# Reading a nanobody–RKP interface, one swap at a time

The target is RKP, an E3 ubiquitin-protein ligase from *Arabidopsis thaliana*, and the binder is a 123-residue nanobody.

Target sequence: KLHGDLDVSVSQREGISVVHHGVGPPIVGLEEFSICGDIRIVKPPLVLESLALFSSARANACIWKGKWMYEVALETSGIQQLGWATLACPFTDQKGVGDADDSYAFDGRRVSKWNKEAEPYGQSWVAGDVIGCCIDLNCDEIYFYRNGVSLGAAFTGIRKLGPGFGYYPAISLSQGERCELNFGAYPF

Starting nanobody: QVQLQESGGGLVQAGGSLRLSCTTSQMEFYHYAFSWFRQAPGEEREFVGAISWSGGETDYADSVKGRFTISRDNAKNTFYLQMNSLKTEDTAVYYCAADRNLEYTSPSEYDWWGQGTQVTVSS

Predicted starting complex, target first:
Amino acid sequence: KLHGDLDVSVSQREGISVVHHGVGPPIVGLEEFSICGDIRIVKPPLVLESLALFSSARANACIWKGKWMYEVALETSGIQQLGWATLACPFTDQKGVGDADDSYAFDGRRVSKWNKEAEPYGQSWVAGDVIGCCIDLNCDEIYFYRNGVSLGAAFTGIRKLGPGFGYYPAISLSQGERCELNFGAYPF
Amino acid sequence: QVQLQESGGGLVQAGGSLRLSCTTSQMEFYHYAFSWFRQAPGEEREFVGAISWSGGETDYADSVKGRFTISRDNAKNTFYLQMNSLKTEDTAVYYCAADRNLEYTSPSEYDWWGQGTQVTVSS
């Protein structure tokens, strides 16, 4: 389920420190203010197309505990880097999800997982595939699905982050790549 | 700013060999496929050969197959063209190019280009 626990985040209130699983709006969307590159966005459904050579975006919600999943329906089958990133993860015209050590990605065009470096992982993808992007902070793992079938754990031992400092769904798209994001507005 | 820099060009007699290098900076080298193109005076750039992002696949124009070899060294961020059995027809400016997509042979499909290095093959 893409909806993590969206309990009230830790606040500046005196005498109260509540550990929540995540923070974000009731309906998760894209954080459009912080897009790197140039992404055309169509709503509804949430469809992204990169107009720049390389573009990156995050959702507007994150988690630091529990499990969370979102899905990406591929409309094109080229190079995309799908996964999870911290808020501080730098996105540039050369770096996206999985290029820095505080981000993790699957790329089914190159059949690789990315955390600073590439390693073989998963299966090649085609247009029409649905990629599930999962994080499990109870077990400190990130794993992916293709069309409902697990590709196995991609990353283990991922660093836990404290309240207010979590992992965001994040994607990077090469020029002309298109996909539809489902953060849980529709059943999986 | 991403940059590609060719070196190794020069004058060589027919039948000789040259090795061209293409070094990169400010590029995540391991994400990119690389290609060599060449351009003779008054002609359009023509494809010479390409190597995949991983180095596992190469492709060559028929005119150079068997004589030219492409390789890459990801640790040195360097991409090579070894040219053997050179012919006067190989005289051209040689360009390296980079792209994240794996299967382009057209000059219009490459995002990043070097400045070129002259290769002149004398009879």

The site on RKP combines strands and loops. It offers hydrophobic surface at Leu53, Phe54 and Trp114, alongside polar Gln94 and charged Lys95, Asp99, Arg109 and Arg110. The nanobody meets it with all three binding loops, CDR1, CDR2 and CDR3. Numbering is sequential along each chain and follows no antibody scheme.

All structures and outcomes here are computed rather than measured, with each swap judged by its predicted interface. Each design is compared with the incumbent, the best one so far.

## 1. Y30S

The binder's Tyr30, in CDR1, rests against RKP's Trp114 and hydrogen-bonds to the backbone of its Lys116. Introducing Y30S lowers the predicted affinity, so the starting design remains the incumbent. No reliable binding pose emerges, perhaps because serine is too small and polar to cover the tryptophan.

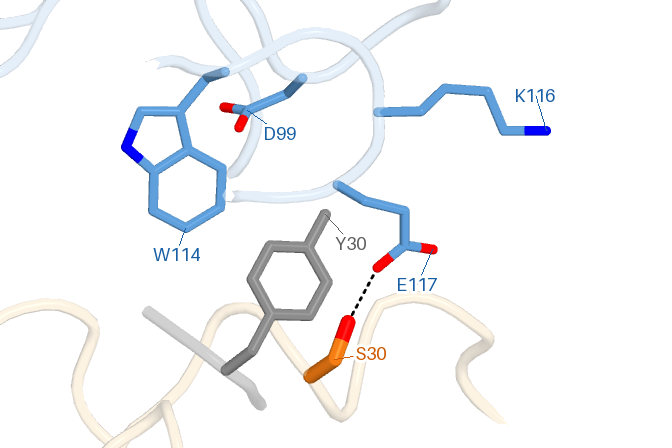
Y30S near RKP's Trp114 and Lys116, with the old side chain gray, the new one orange and target residues blue. Only one of the repeated predictions is pictured each time, with dashes for its possible hydrogen bonds; the text goes by what most predictions agree on, which may be fewer bonds.

## 2. Y30L

Leucine now replaces the same tyrosine, which contacts RKP's Trp114 and Lys116. With Y30L, the binder is predicted to bind far more tightly and becomes the incumbent. Leu30 keeps the Trp114 contact without the hydrogen bond, while the backbone of the binder's Glu28 gains a hydrogen bond to RKP's Gln94. A medium-sized hydrophobic side chain seems to fit better than either tyrosine or serine.

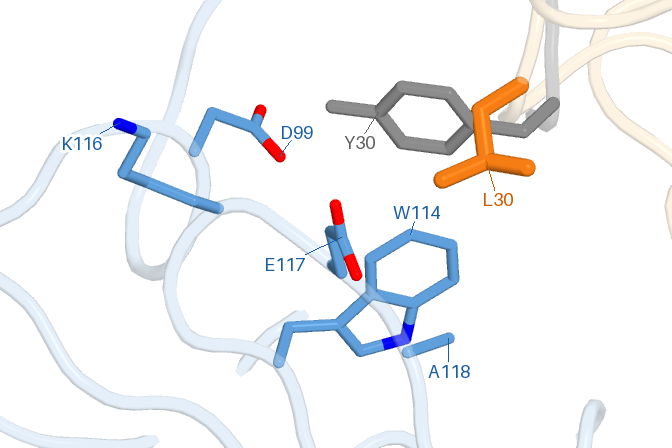
Y30L beside RKP's Trp114, Lys116 and Glu117.

## 3. M27F

M27F puts an aromatic ring in place of CDR1's Met27, which only grazes RKP's Gln94. The takeaway is that predicted binding deteriorates sharply, and methionine stays. The nanobody has no convincing placement, a result that so faint a contact does not explain.

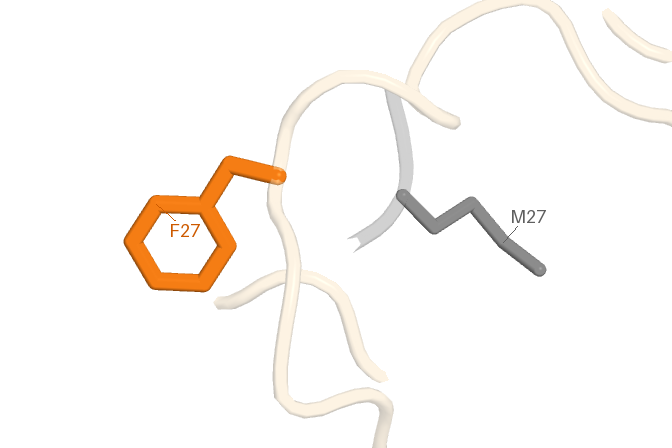
M27F, with the previous binder overlaid on the new pose and no target residue near enough to draw.

## 4. N101L

In CDR3, Asn101 brushes RKP's Ile79 and Ser174. Once N101L is made, the binder is expected to grip far more loosely than the incumbent, so the swap is dropped. Its pose is uncertain. Leucine might seem a natural partner for Ile79, but its branched hydrocarbon may not fit this part of the loop.

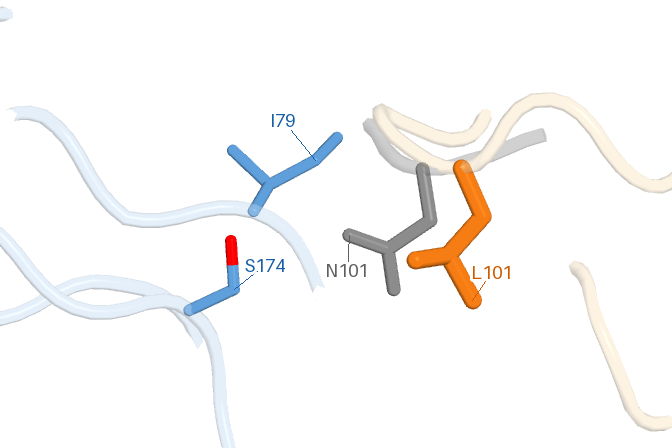
N101L near RKP's Ile79 and Ser174.

## 5. W112N

Trp112, at the end of the binder's CDR3, lies against RKP's Leu53. Under W112N, the modelled interface probably becomes weaker, and the incumbent stands. Asn112 finds no lasting contact, and two hydrogen bonds disappear: from the binder's His31 backbone to RKP's Arg110, and from the binder's Arg100 to RKP's Gln94 backbone. A small amide is likely a poor partner for leucine.

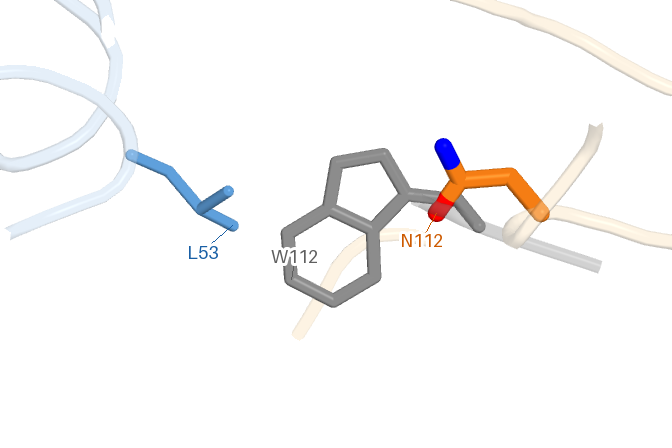
W112N next to RKP's Leu53.

## 6. W112L

W112L offers RKP's Leu53 an aliphatic neighbor in place of the binder's tryptophan. Introducing it greatly reduces the predicted affinity, so Trp112 remains. No dependable pose results, which suggests that hydrophobicity alone is insufficient and that reach or a flat ring matters.

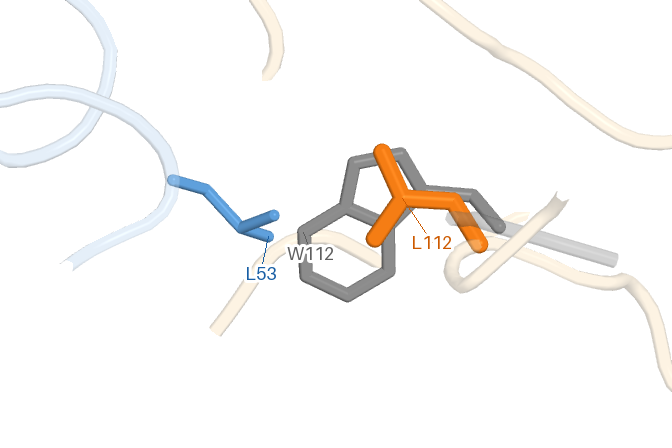
W112L next to RKP's Leu53.

## 7. L102H

CDR3's Leu102 leans on RKP's Arg109. As for L102H, this design is predicted to bind much more loosely and is set aside. Its position on the target is unresolved. Arginine has a hydrocarbon stalk beneath its charged tip, which leucine may suit better than a polar ring does.

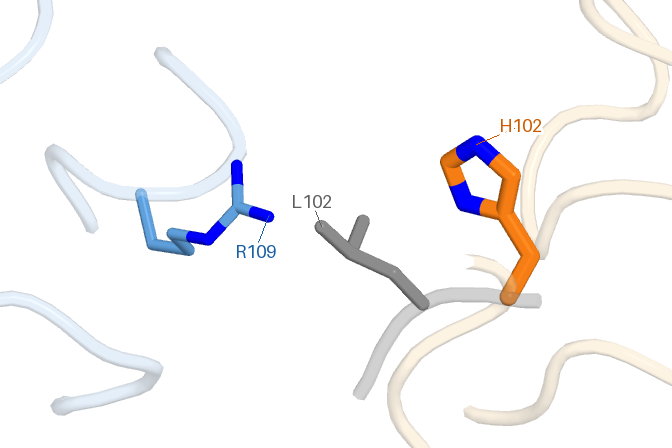
L102H beside RKP's Arg109.

## 8. W112Y

W112Y exchanges the binder's tryptophan, which sits against RKP's Leu53, for a smaller aromatic. Here, predicted binding improves slightly, and the swap joins Y30L in the incumbent. Tyr112 preserves the Leu53 contact. Taken with asparagine and leucine, this points to a preference for an aromatic face, though the contacts do not explain tyrosine's small edge.

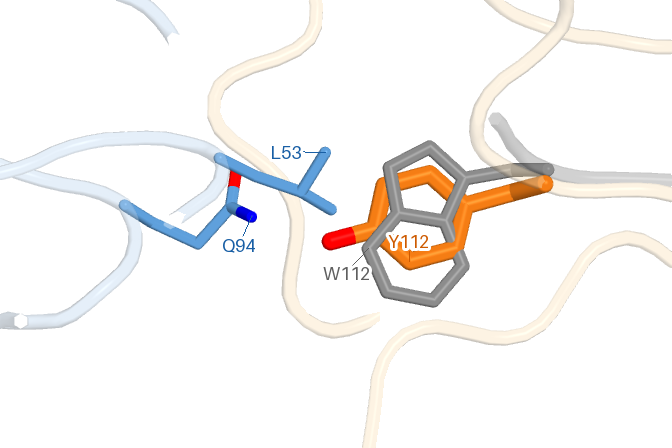
W112Y with RKP's Leu53 and Gln94.

## 9. W53E

The binder's Trp53, in CDR2, nestles against RKP's Arg110, Trp114 and Ala118. Once W53E is made, the predicted grip is far looser than the incumbent's, and tryptophan is kept. No clear pose emerges. Glutamate could in principle pair with Arg110, but apparently cannot replace the broad packing surface of an indole ring.

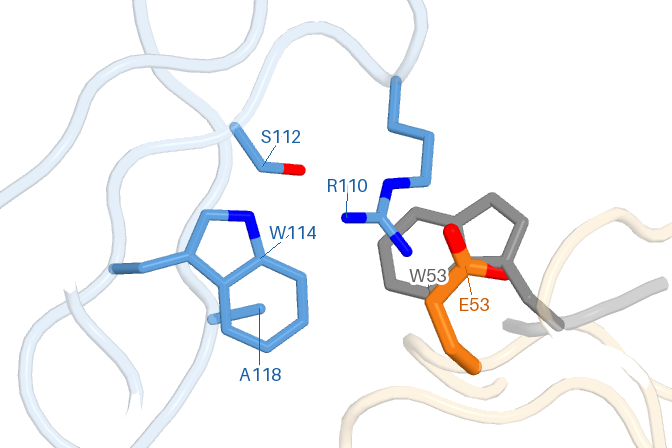
W53E among RKP's Arg110, Ser112, Trp114 and Ala118.

## 10. N101G

N101G removes the side chain of the binder's Asn101, which in the current incumbent hydrogen-bonds to RKP's Ser174. Under this swap, the modelled interface becomes stronger, giving a new incumbent. Gly101 only skims RKP's Ile79 and Arg110, while the binder's Leu30 gains contact with RKP's Glu117. Given the leucine result, extra room or backbone freedom may be what helps CDR3 settle.

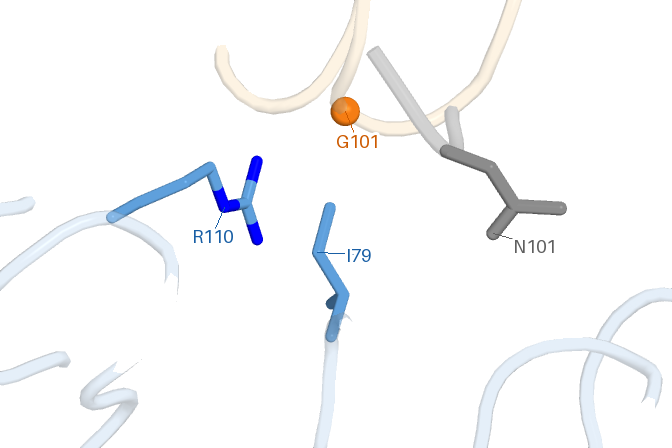
N101G near RKP's Ile79 and Arg110, with the previous binder overlaid on the new pose.

## 11. R100M

CDR3's Arg100 presses on RKP's Phe54, hydrogen-bonds to its Gln81 and the Gln94 backbone, and forms a salt bridge with its Asp99. It also lies near the target's like-charged Arg110. Introducing the neutralizing swap R100M cuts the predicted affinity steeply, so arginine stays.

Met100 contacts RKP's Phe54 and Ile79, and the binder's His31 gains a hydrogen bond to Gln81. However, the binder's Leu30, Tyr32 and Leu102 lose their packing against RKP's Glu117, Gln94 and Ile79, respectively. Arginine's polar network seems to outweigh any repulsion.

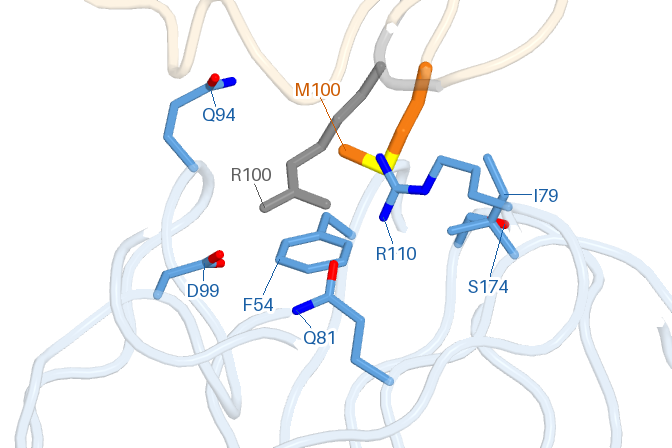
R100M among RKP's Phe54, Ile79, Gln81, Gln94, Asp99 and Arg110.

## 12. H31Y

CDR1's His31 hydrogen-bonds to RKP's Asp99 and Arg110 and tucks against Asp99 and Trp114. With H31Y, the nanobody is predicted to bind far more loosely, leaving the incumbent in place. It cannot be docked with confidence. Tyrosine is probably too long to reproduce histidine's hydrogen bonds between the two charged residues.

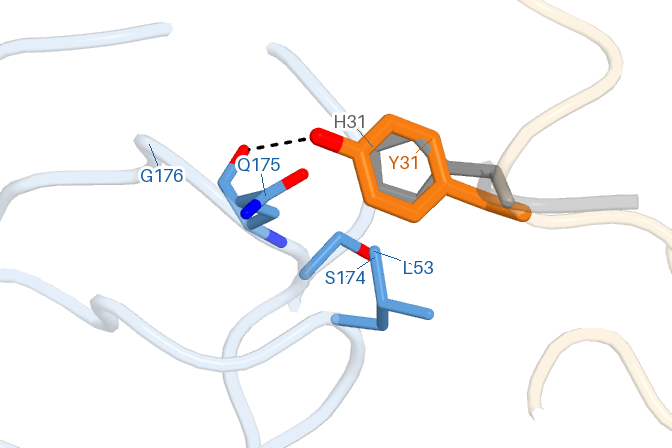
H31Y with RKP's Leu53, Ser174, Gln175 and Gly176, the previous binder overlaid on the new pose.

## 13. W53T

W53T puts a small, uncharged residue where the binder's Trp53 meets RKP's Arg110, Trp114 and Ala118. The upshot is that predicted binding deteriorates badly, and the swap is discarded. As with glutamate, the pose is unreliable, so the common problem is likely the missing ring.

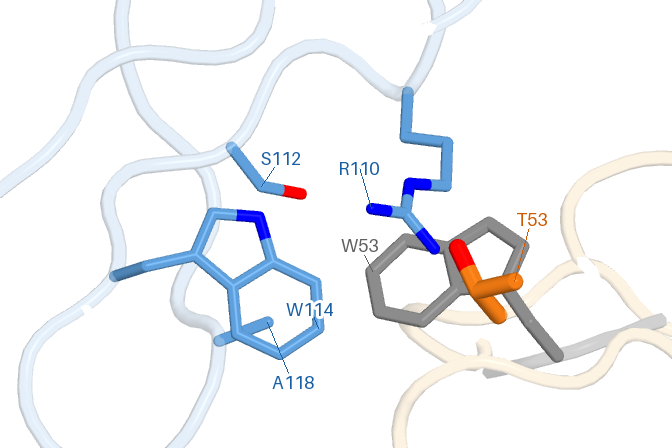
W53T among RKP's Arg110, Ser112, Trp114 and Ala118.

## 14. R100V

Short, branched valine replaces the binder's Arg100, which reaches RKP's Phe54, Gln81, Gln94 and Asp99. Once R100V is made, the binder is expected to grip much more loosely, and the incumbent holds. No trustworthy pose appears. Valine lacks arginine's polar tip, as methionine does, and may also be too short to pack well.

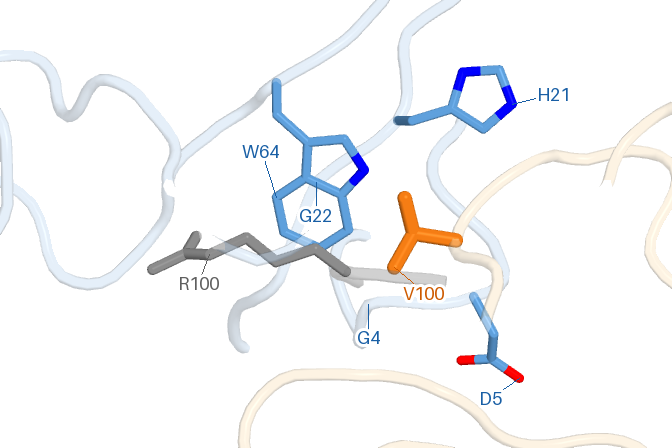
R100V with RKP's Gly4, Asp5, His21, Gly22 and Trp64, the previous binder overlaid on the new pose.

## What RKP wants from a binder

The best design in the series carries Y30L/N101G/W112Y. Its interface is confidently modelled, and it is predicted to bind far better than the start.

Final nanobody: QVQLQESGGGLVQAGGSLRLSCTTSQMEFLHYAFSWFRQAPGEEREFVGAISWSGGETDYADSVKGRFTISRDNAKNTFYLQMNSLKTEDTAVYYCAADRGLEYTSPSEYDYWGQGTQVTVSS

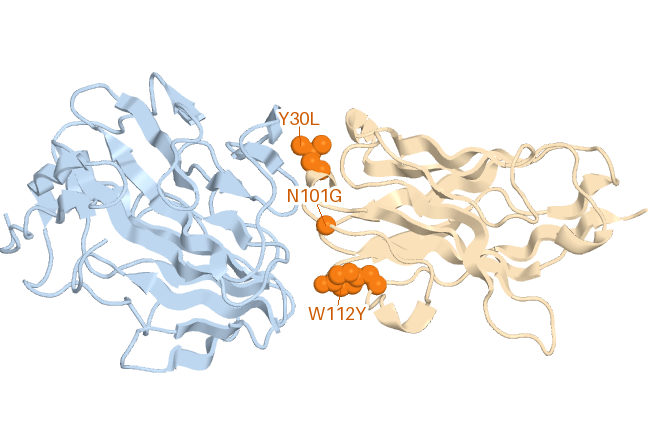
The final complex, with RKP pale blue, the binder pale orange and the Y30L/N101G/W112Y positions as orange spheres.

The predictions favor a binder with a polar core: His31 and Arg100, both engaging RKP's Asp99. Around it, they favor a broad Trp53 against the target's Arg110 and Trp114, a hydrophobic Leu102 against its Ile79 and Arg109, and an aromatic at binder position 112, with tyrosine slightly ahead, against its Leu53. Among the residues tried, leucine does best at binder position 30 and glycine at 101. The binder's Glu28, Tyr32 and Asp111 also make contacts, though no swap tests their importance.

The predictions argue against stripping the rings from binder positions 53 and 112, trading Arg100 for a hydrophobic residue, or placing serine at 30, leucine at 101 or histidine at 102. They also disfavor phenylalanine at 27 and tyrosine at 31: an aromatic ring seems to help only where the local shape suits it.